Designing a nanobody against an HPr family phosphocarrier protein

The target is an HPr family phosphocarrier protein from Oceanobacillus.

Target sequence: MDKIGSYKIKLNDNMHMKEVLKLHQIASNCSSNIYLYREQMIADTKNLPKLLSFFLTTSADQTFSMIIDGENAEKDHKEITSFLERDTINVLYEADYHINEDESIVI

Starting nanobody, numbered sequentially rather than by an antibody scheme: EVQLLESGGGLVQPGGSLRLSCAASGFTFSGFAMSWVRQAPGKGPEWVSGISGSDGSTYYADSVQGRFTISRDNSKNTLYLQMNSLRAEDTAVYYCARSLHLRGRFIEVADDGLSRGQGTLVTVSS

The two are predicted to dock like this:
């Protein structure tokens, strides 16, 4: 049984460079893999050029998903949730999935 | 607008073969992973097979490994599933799905409300 977390996010304003770098730092220290997905674009948050491109092309008021594939230590979970409390970020909903290998889920 | 159109389903005898097709439009087909997902009567959706957008690697559920072959033709924006040695338990509606390939799993994505096509029915029966 594997774990996937998902946050649906709306930006209230454009992300500042230092916010993007902070997210990259958090993701790089996590045991899980964190991805951002919007329409025609997916960005692995451990890949800084892709992450920068994702936010540079994402407008205020657009929505996107943050997908967290795998388990995190309590410390890392707190860093992620604390990051999501920023004024630039509005979490619209979140979901957790505990999935079997053959299950198909839609995010 | 994303559109997916599955075809090629039908009635076949056990041990038979079918080739499913999925015509895709409204997105950059070559940039996305793609999956086949099936739903048998009274069951939830089951992932069957996936193909990565990045390197074309193919993946299969244990229940179909060795019998089914996923492929894509990016010049025609078309996804295929060759199904051989069909069994009664393969009876289902088969859907083509735009997917994310995340570390050894495929996850369907819904853009503007569309995650799958209408499906194509495969019935394996004597």
């Amino acid at each position: 049984m594997d774990k996937i977390g998902s946050y649906k996010i709306k930006l209230n304003d454009n992300m500042h460079m230092k916010e993007v770098l902070k997210l990259h730092q958090i993701a790089s220290n996590c045991s899980s893999n964190i991805y951002l997905y919007r329409e025609q674009m997916i960005a692995d948050t451990k890949n800084l050029p892709k992450l920068l491109s994702f936010f540079l092309t994402t407008s205020a008021d657009q929505t996107f998903s943050m997908i967290i594939d795998g388990e995190n230590a309590e410390k890392d979970h707190k860093e992620i949730t604390s990051f999501l409390e920023r004024d630039t970020i509005n979490v619209l909903y979140e979901a957790d999935y505990h999935i079997n290998e053959d299950e198909s889920i839609v995010i | 607008e994303v559109q997916l159109l599955e075809s090629g389903g039908g009635l076949v005898q056990p041990g038979g073969s079918l080739r499913l097709s999925c015509a895709a439009s409204g997105f950059t087909f070559s940039g996305f992973a793609m999956s086949w997902v099936r739903q048998a009567p009274g069951k939830g959706p089951e992932w069957v097979s996936g193909i990565s957008g990045s390197d074309g690697s193919t993946y299969y559920a244990d229940s179909v490994q060795g019998r089914f072959t996923i492929s894509r033709d990016n010049s025609k924006n078309t996804l295929y599933l060759q199904m051989n040695s069909l069994r009664a338990e393969d009876t289902a509606v088969y859907y083509c799905a735009r997917s994310l390939h995340l570390r050894g799993r495929f996850i369907e994505v819904a853009d503007d409300g569309l995650s799958r096509g209408q499906g194509t029915l495969v019935t394996v029966s004597s």

All structures here are computer models, and every effect on binding is predicted from them rather than measured.

Trial 1 makes the substitutions F32L, R98E and I107L in the binder, which together are predicted to destabilize the complex. In the starting design, F32 in CDR1 rests against target Y37 and Q40. In CDR3, R98 hydrogen-bonds to target Y37, and I107 nestles among target I4, I105 and I107. The variant cannot be placed reliably on the target, so its contacts and the share of each change are unknown.

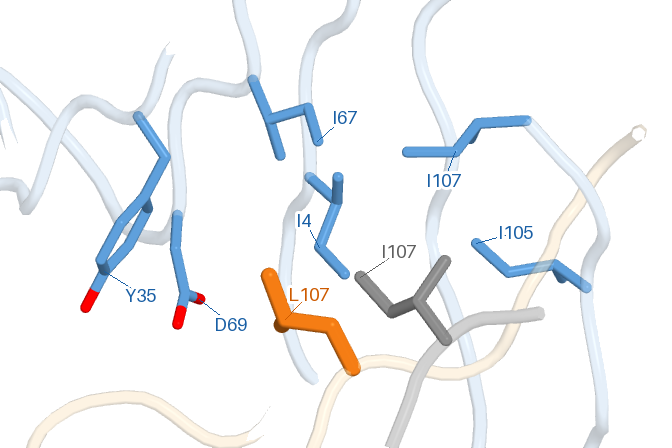
Binder I107L, laid onto the earlier pose near target I4, I105 and I107, with the old side chain gray, the new one orange and target residues blue. Here and below, any dashes link polar atoms that lie close in one sampled model; only those that persist from model to model count as bonds in the text.

Trial 2, R103Y in CDR3, is predicted to leave the stability of the complex about the same. The arginine lies against target N33, whereas the tyrosine meets target Y35. Neighboring binder residues both gain and lose packing, suggesting an even trade, and the starting design is retained.

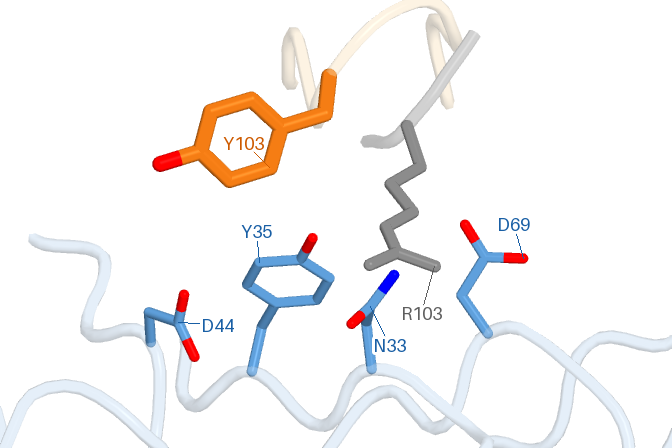
Binder R103Y with target N33, Y35, D44 and D69.

In trial 3, V109M is predicted to destabilize the complex. This CDR3 valine sits against target Y37 and I107. The longer, more flexible methionine may not fit the same space, though no dependable model of the variant is available to confirm this.

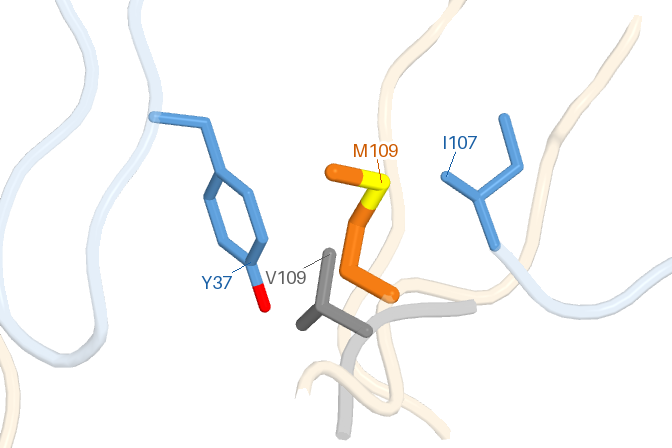
Binder V109M beside target Y37 and I107.

Trial 4 introduces S115G, with a predicted destabilizing effect. The serine, late in CDR3, only grazes target V106, and the variant's position on the target is uncertain. Glycine may loosen the loop, but the contacts offer little explanation.

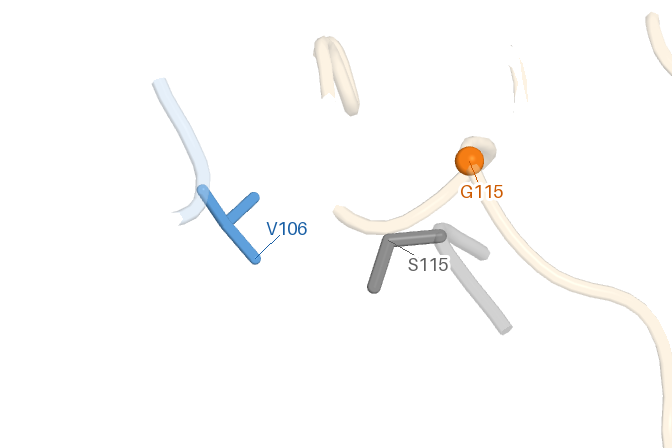
Binder S115G near target V106.

Trial 5 combines R103K, I107L and E108F and is predicted to destabilize the complex strongly. Binder E108 pairs its backbone with target I105 and I107, packs against target V106 and hydrogen-bonds to target S104. Phenylalanine cannot make that side-chain bond, and the other substitutions alter residues touching target N33 and the target's isoleucine cluster. With no reliable bound structure, the cause remains open.

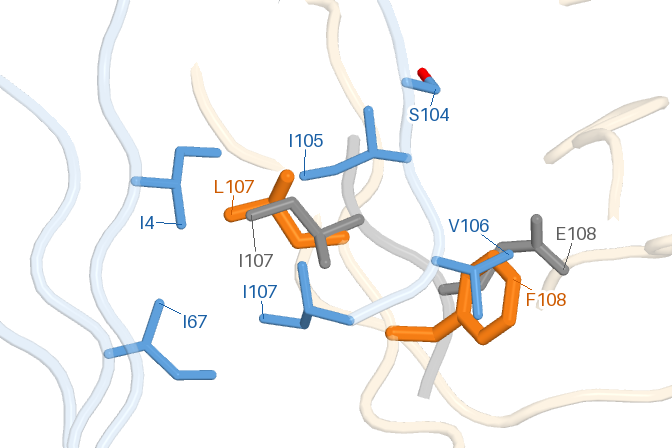
Binder E108F and I107L with target I4, I67 and S104 through I107.

In trial 6, F32M is predicted to stabilize the complex. Phenylalanine touches both Y37 and Q40 of the target, while methionine keeps only Q40, and the backbone of binder T28 gains a hydrogen bond to that glutamine. A slimmer, flexible side chain may let CDR1 settle more comfortably there. This variant becomes the best design so far.

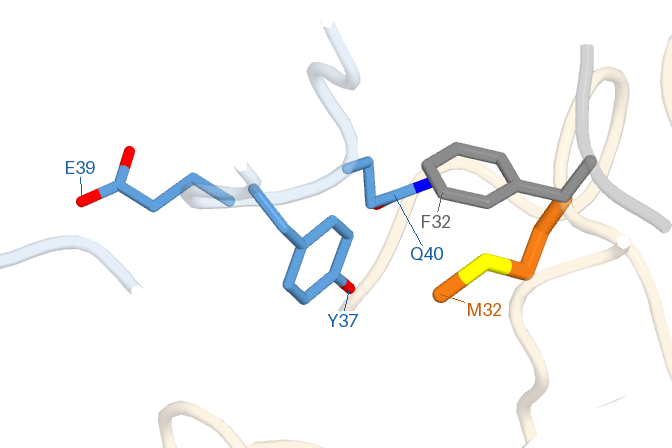
Binder F32M with target Y37, E39 and Q40.

Trial 7 adds L114D to the F32M design and is predicted to destabilize the complex. Neither residue at this CDR3 position holds a lasting contact with the target, but neighboring binder S115 loses touch with target V106. The effect is probably indirect, perhaps through the shape of the loop.

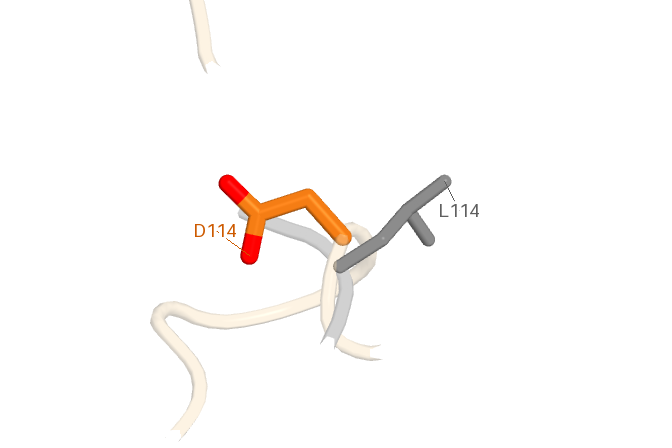
Binder L114D, with no target residue close enough to draw.

Trial 8 tests E108Y, and the prediction is a destabilized complex. Tyrosine preserves the backbone pairing and the packing against target V106, but loses the hydrogen bond to target S104. The binder also shifts: its framework residues P45 and W47 gain packing, while its T28 and M32 let go of target Q40. The new contacts apparently do not repay those losses.

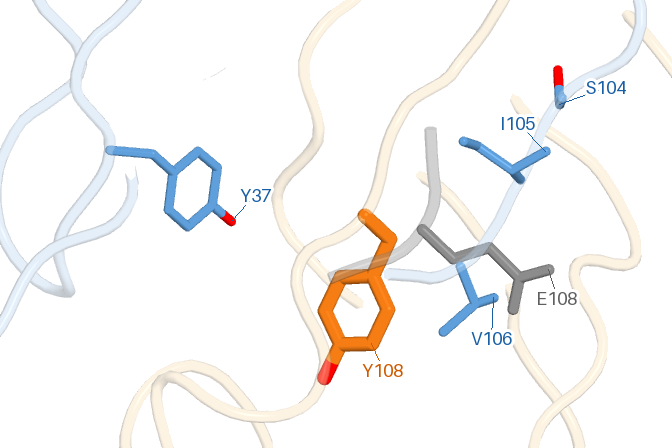
Binder E108Y with target Y37, S104, I105 and V106.

Together, R103K, E108F and V109I in trial 9 are predicted to destabilize the complex greatly. In the best design so far, R103 hydrogen-bonds to target N33, E108 does so to target S104, and V109 leans on target Y37. Lost polar bonds or added bulk could each contribute, but the variant yields no trustworthy arrangement in which to check.

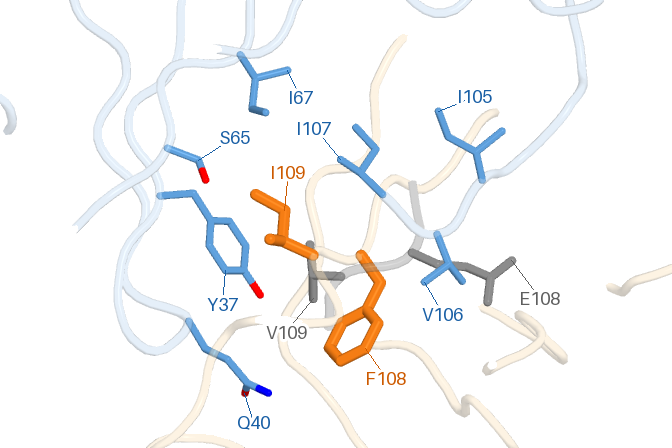
Binder E108F and V109I near target Y37, I67, I105, V106 and I107.

Trial 10, F27Q in CDR1, is predicted to destabilize the complex. The ring's packing against target Q40 gives way to a hydrogen bond, while binder T28 loses its own bond to that residue. An exposed hydrogen bond competes with water, so it may be a poor replacement for aromatic packing.

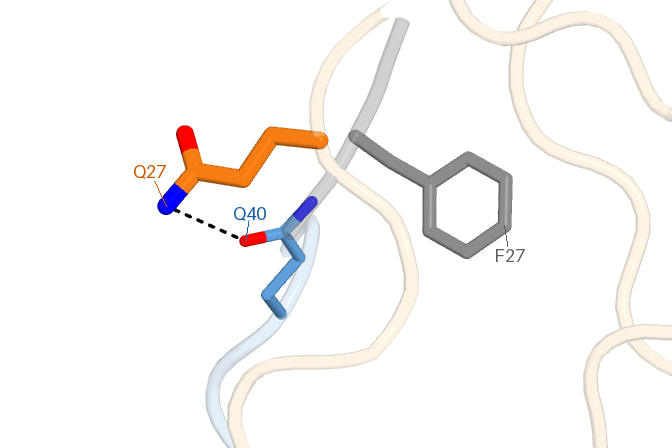
Binder F27Q beside target Q40.

Trial 11 brings together R98T, E108Y and L114D, which are predicted to stabilize the complex. Where R98 only brushes target Y37, the shorter T98 hydrogen-bonds to target Y37 and Q40 and packs against the latter. Binder Y108 keeps the backbone pairing, and the backbone of D114 now bonds to target Q40, despite the like charge of target E39 nearby. The binder shifts, bringing its V2 against Q40 too.

E108Y and L114D are each unfavorable alone, so a substitution's value appears to depend on its company. Threonine may make room for a closer fit around target Q40, but R98T is not tested alone and cannot take the credit. All three join F32M in the best design so far.

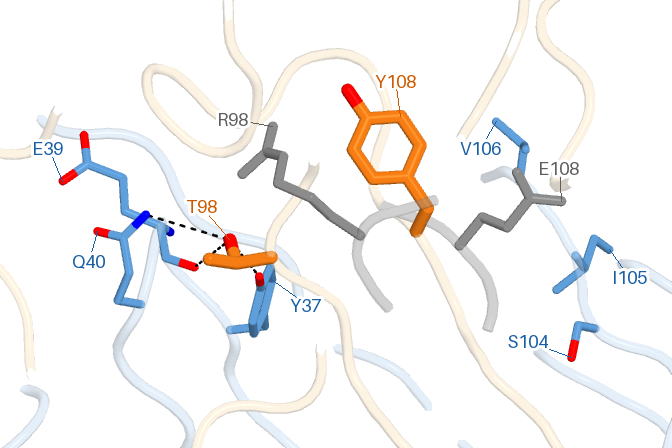
Binder E108Y and R98T with target Y37, Q40, S104 and V106.

In trial 12, D111S is predicted to destabilize the complex. This CDR3 aspartate forms a salt bridge with target K8 and a hydrogen bond with target Y93. Serine hydrogen-bonds to both but carries no charge, and binder D112 loses its packing against target R38. Polarity alone seems insufficient to replace the aspartate.

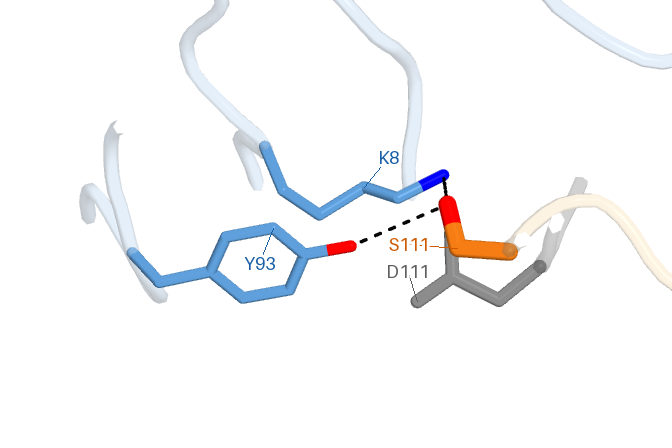
Binder D111S with target K8 and Y93.

Trial 13 makes V109I alone, a change predicted to destabilize the complex. Isoleucine retains valine's contacts with target Y37 and I107 and also reaches target I67, but binder D112 parts from target R38. Taken with V109M, this suggests a site sized for valine, where extra bulk disturbs the adjoining loop.

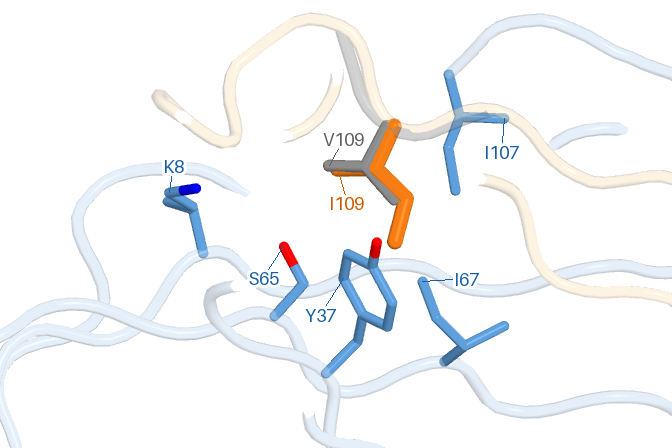
Binder V109I among target Y37, I67 and I107.

For trial 14, with F106Y, D111M and D114R, the prediction is a strongly destabilized complex. Binder position 106 keeps its backbone bonds to target S104 and I105. Methionine, however, gives up the salt bridge to target K8, and arginine loses the backbone bond to target Q40 while scarcely reaching target E39. Binder T98 also leaves Q40. Placing an opposite charge near an acidic residue does not guarantee a salt bridge.

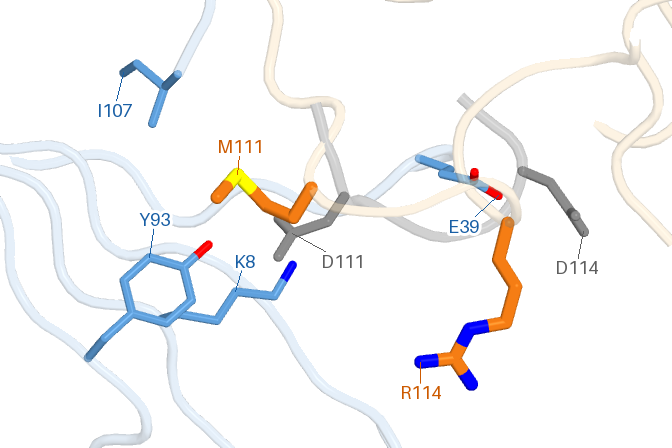
Binder D111M and D114R with target K8, E39, Y93 and I107.

S115V, in trial 15, is predicted to destabilize the complex severely. Serine lightly touches target Y37, E39 and Q40, whereas valine presses against E39. Binder D114 loses its backbone bond to target Q40, and binder L100 moves from target Y37 to Y35. Since glycine also fares poorly, the position may need a small polar side chain to support the loop.

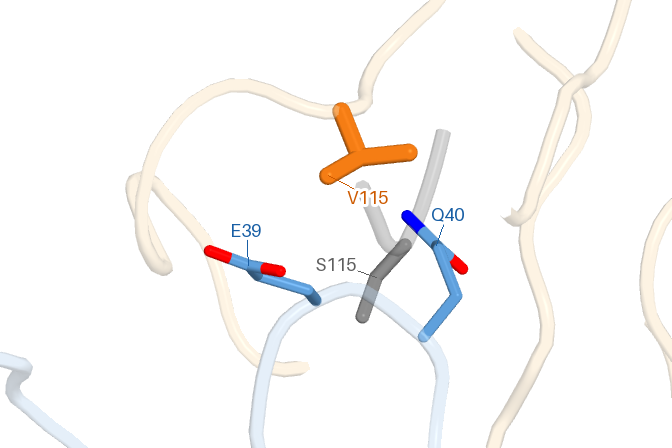
Binder S115V near target E39 and Q40, with the old binder laid onto the new pose.

Trial 16 introduces H101Q in CDR3 and is predicted to stabilize the complex. Neither histidine nor glutamine makes a persistent target contact, so direct interactions do not explain the gain. Binder L102 newly packs against target D69, and binder R105 against target E103, which may reflect a better-seated loop. H101Q is carried into the best design so far.

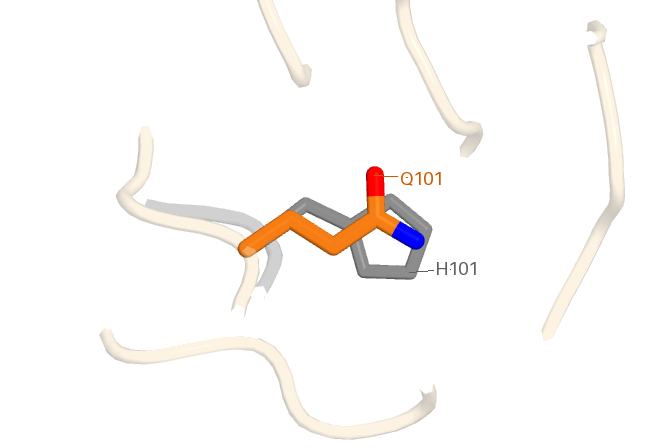
Binder H101Q, with no target residue near enough to show.

Trial 17 applies I107Y, D111Q and D114E, a set predicted to destabilize the complex greatly. Binder Y107 gains a hydrogen bond to target D69 but loses the packing against target I107. Binder position 111 only skims target K8 before and after. E114 lacks the aspartate's backbone bonds to target E39 and Q40, and binder V2, F27 and T98 all withdraw from Q40. Release of this target loop is a plausible cause, though no substitution is isolated.

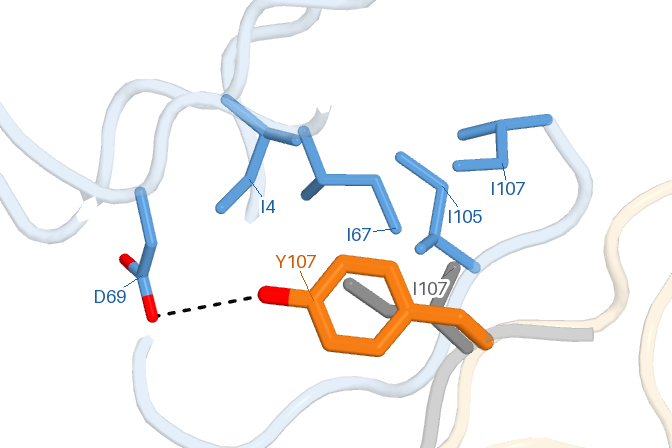
Binder I107Y with target I4, I67, D69, I105 and I107.

In trial 18, T98R, Y108F and D112P are predicted to destabilize the complex strongly. Arginine makes hydrogen bonds to target Y37, E39 and Q40, and phenylalanine keeps the tyrosine's contacts. Proline, however, loses all of the aspartate's hold on target Y37, R38 and E39, while binder F27 and M32 come away from Q40. The rigid proline may distort CDR3, or the long arginine may displace CDR1.

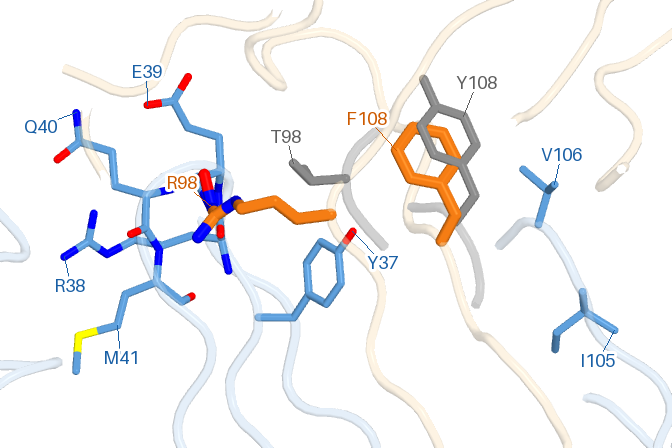
Binder T98R and Y108F with target Y37, E39, Q40, I105 and V106.

Trial 19 combines F27T, G104L and R105N, for a large predicted destabilization. Threonine loses the ring's contact with target Q40, while leucine adds packing against target D102. Asparagine still hydrogen-bonds to the target backbone at N100 and E103, and adds E101, but it lacks arginine's salt bridge to target D2 and packing against target I4. The lost reach and charge may outweigh the gains, although the three effects cannot be separated.

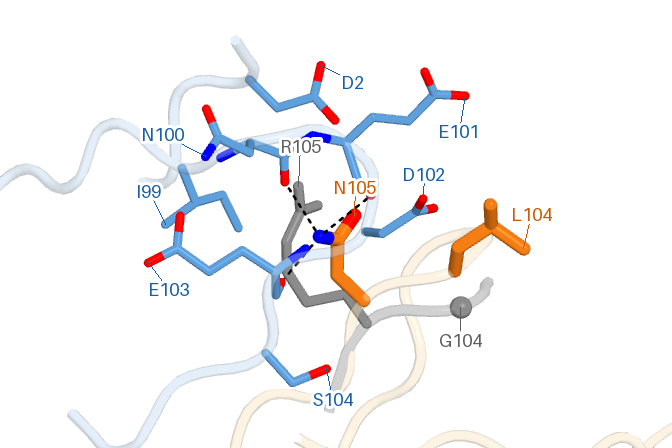
Binder R105N and G104L with target D2 and I99 through S104.

The best design overall comes from trial 16. It carries F32M, R98T, H101Q, E108Y and L114D, its interface is modelled with confidence, and it is predicted to form a far more stable complex than the starting nanobody.

Final sequence: EVQLLESGGGLVQPGGSLRLSCAASGFTFSGMAMSWVRQAPGKGPEWVSGISGSDGSTYYADSVQGRFTISRDNSKNTLYLQMNSLRAEDTAVYYCATSLQLRGRFIYVADDGDSRGQGTLVTVSS

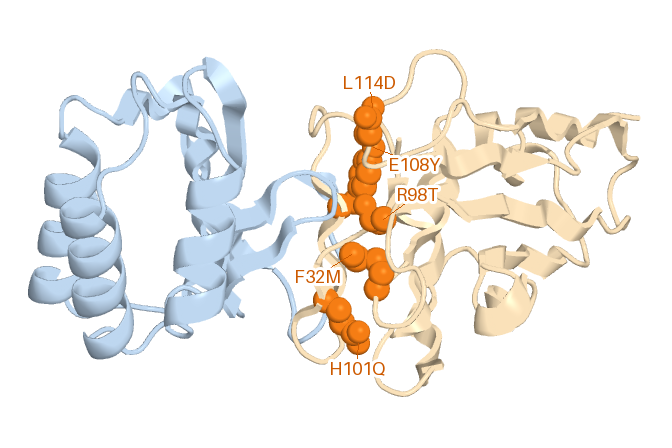
The whole final complex, with the target pale blue, the binder pale orange and side chains that differ from the start as orange spheres.

The predictions favor a binder whose CDR3 runs along the target strand from I105 to I107, pairing with it through the backbones of binder F106, Y108 and A110. Hydrophobic side chains cover the adjoining surface: binder I107 meets the target's isoleucines, L100 and L102 lie on target Y37 and Y35, and position 109 prefers valine to the larger residues tried. The long, positive binder R105 reaches both target D2 and the target loop from N100 to E103, while framework P45 and W47 rest on target V106 and S104.

The other favored anchor is the target loop at E39 and Q40. Around it gather binder V2, an aromatic F27, a flexible M32, a short T98 and the aspartates D112 and D114, with serine preferred at 115 and aspartate at 111. Glutamine at binder position 101 seems to help indirectly, and T98, Y108 and D114 are supported only as a set. The predictions argue against adding bulk at binder positions 109 or 115, and against accepting a new hydrogen bond or packing contact at the price of a looser hold on target Q40.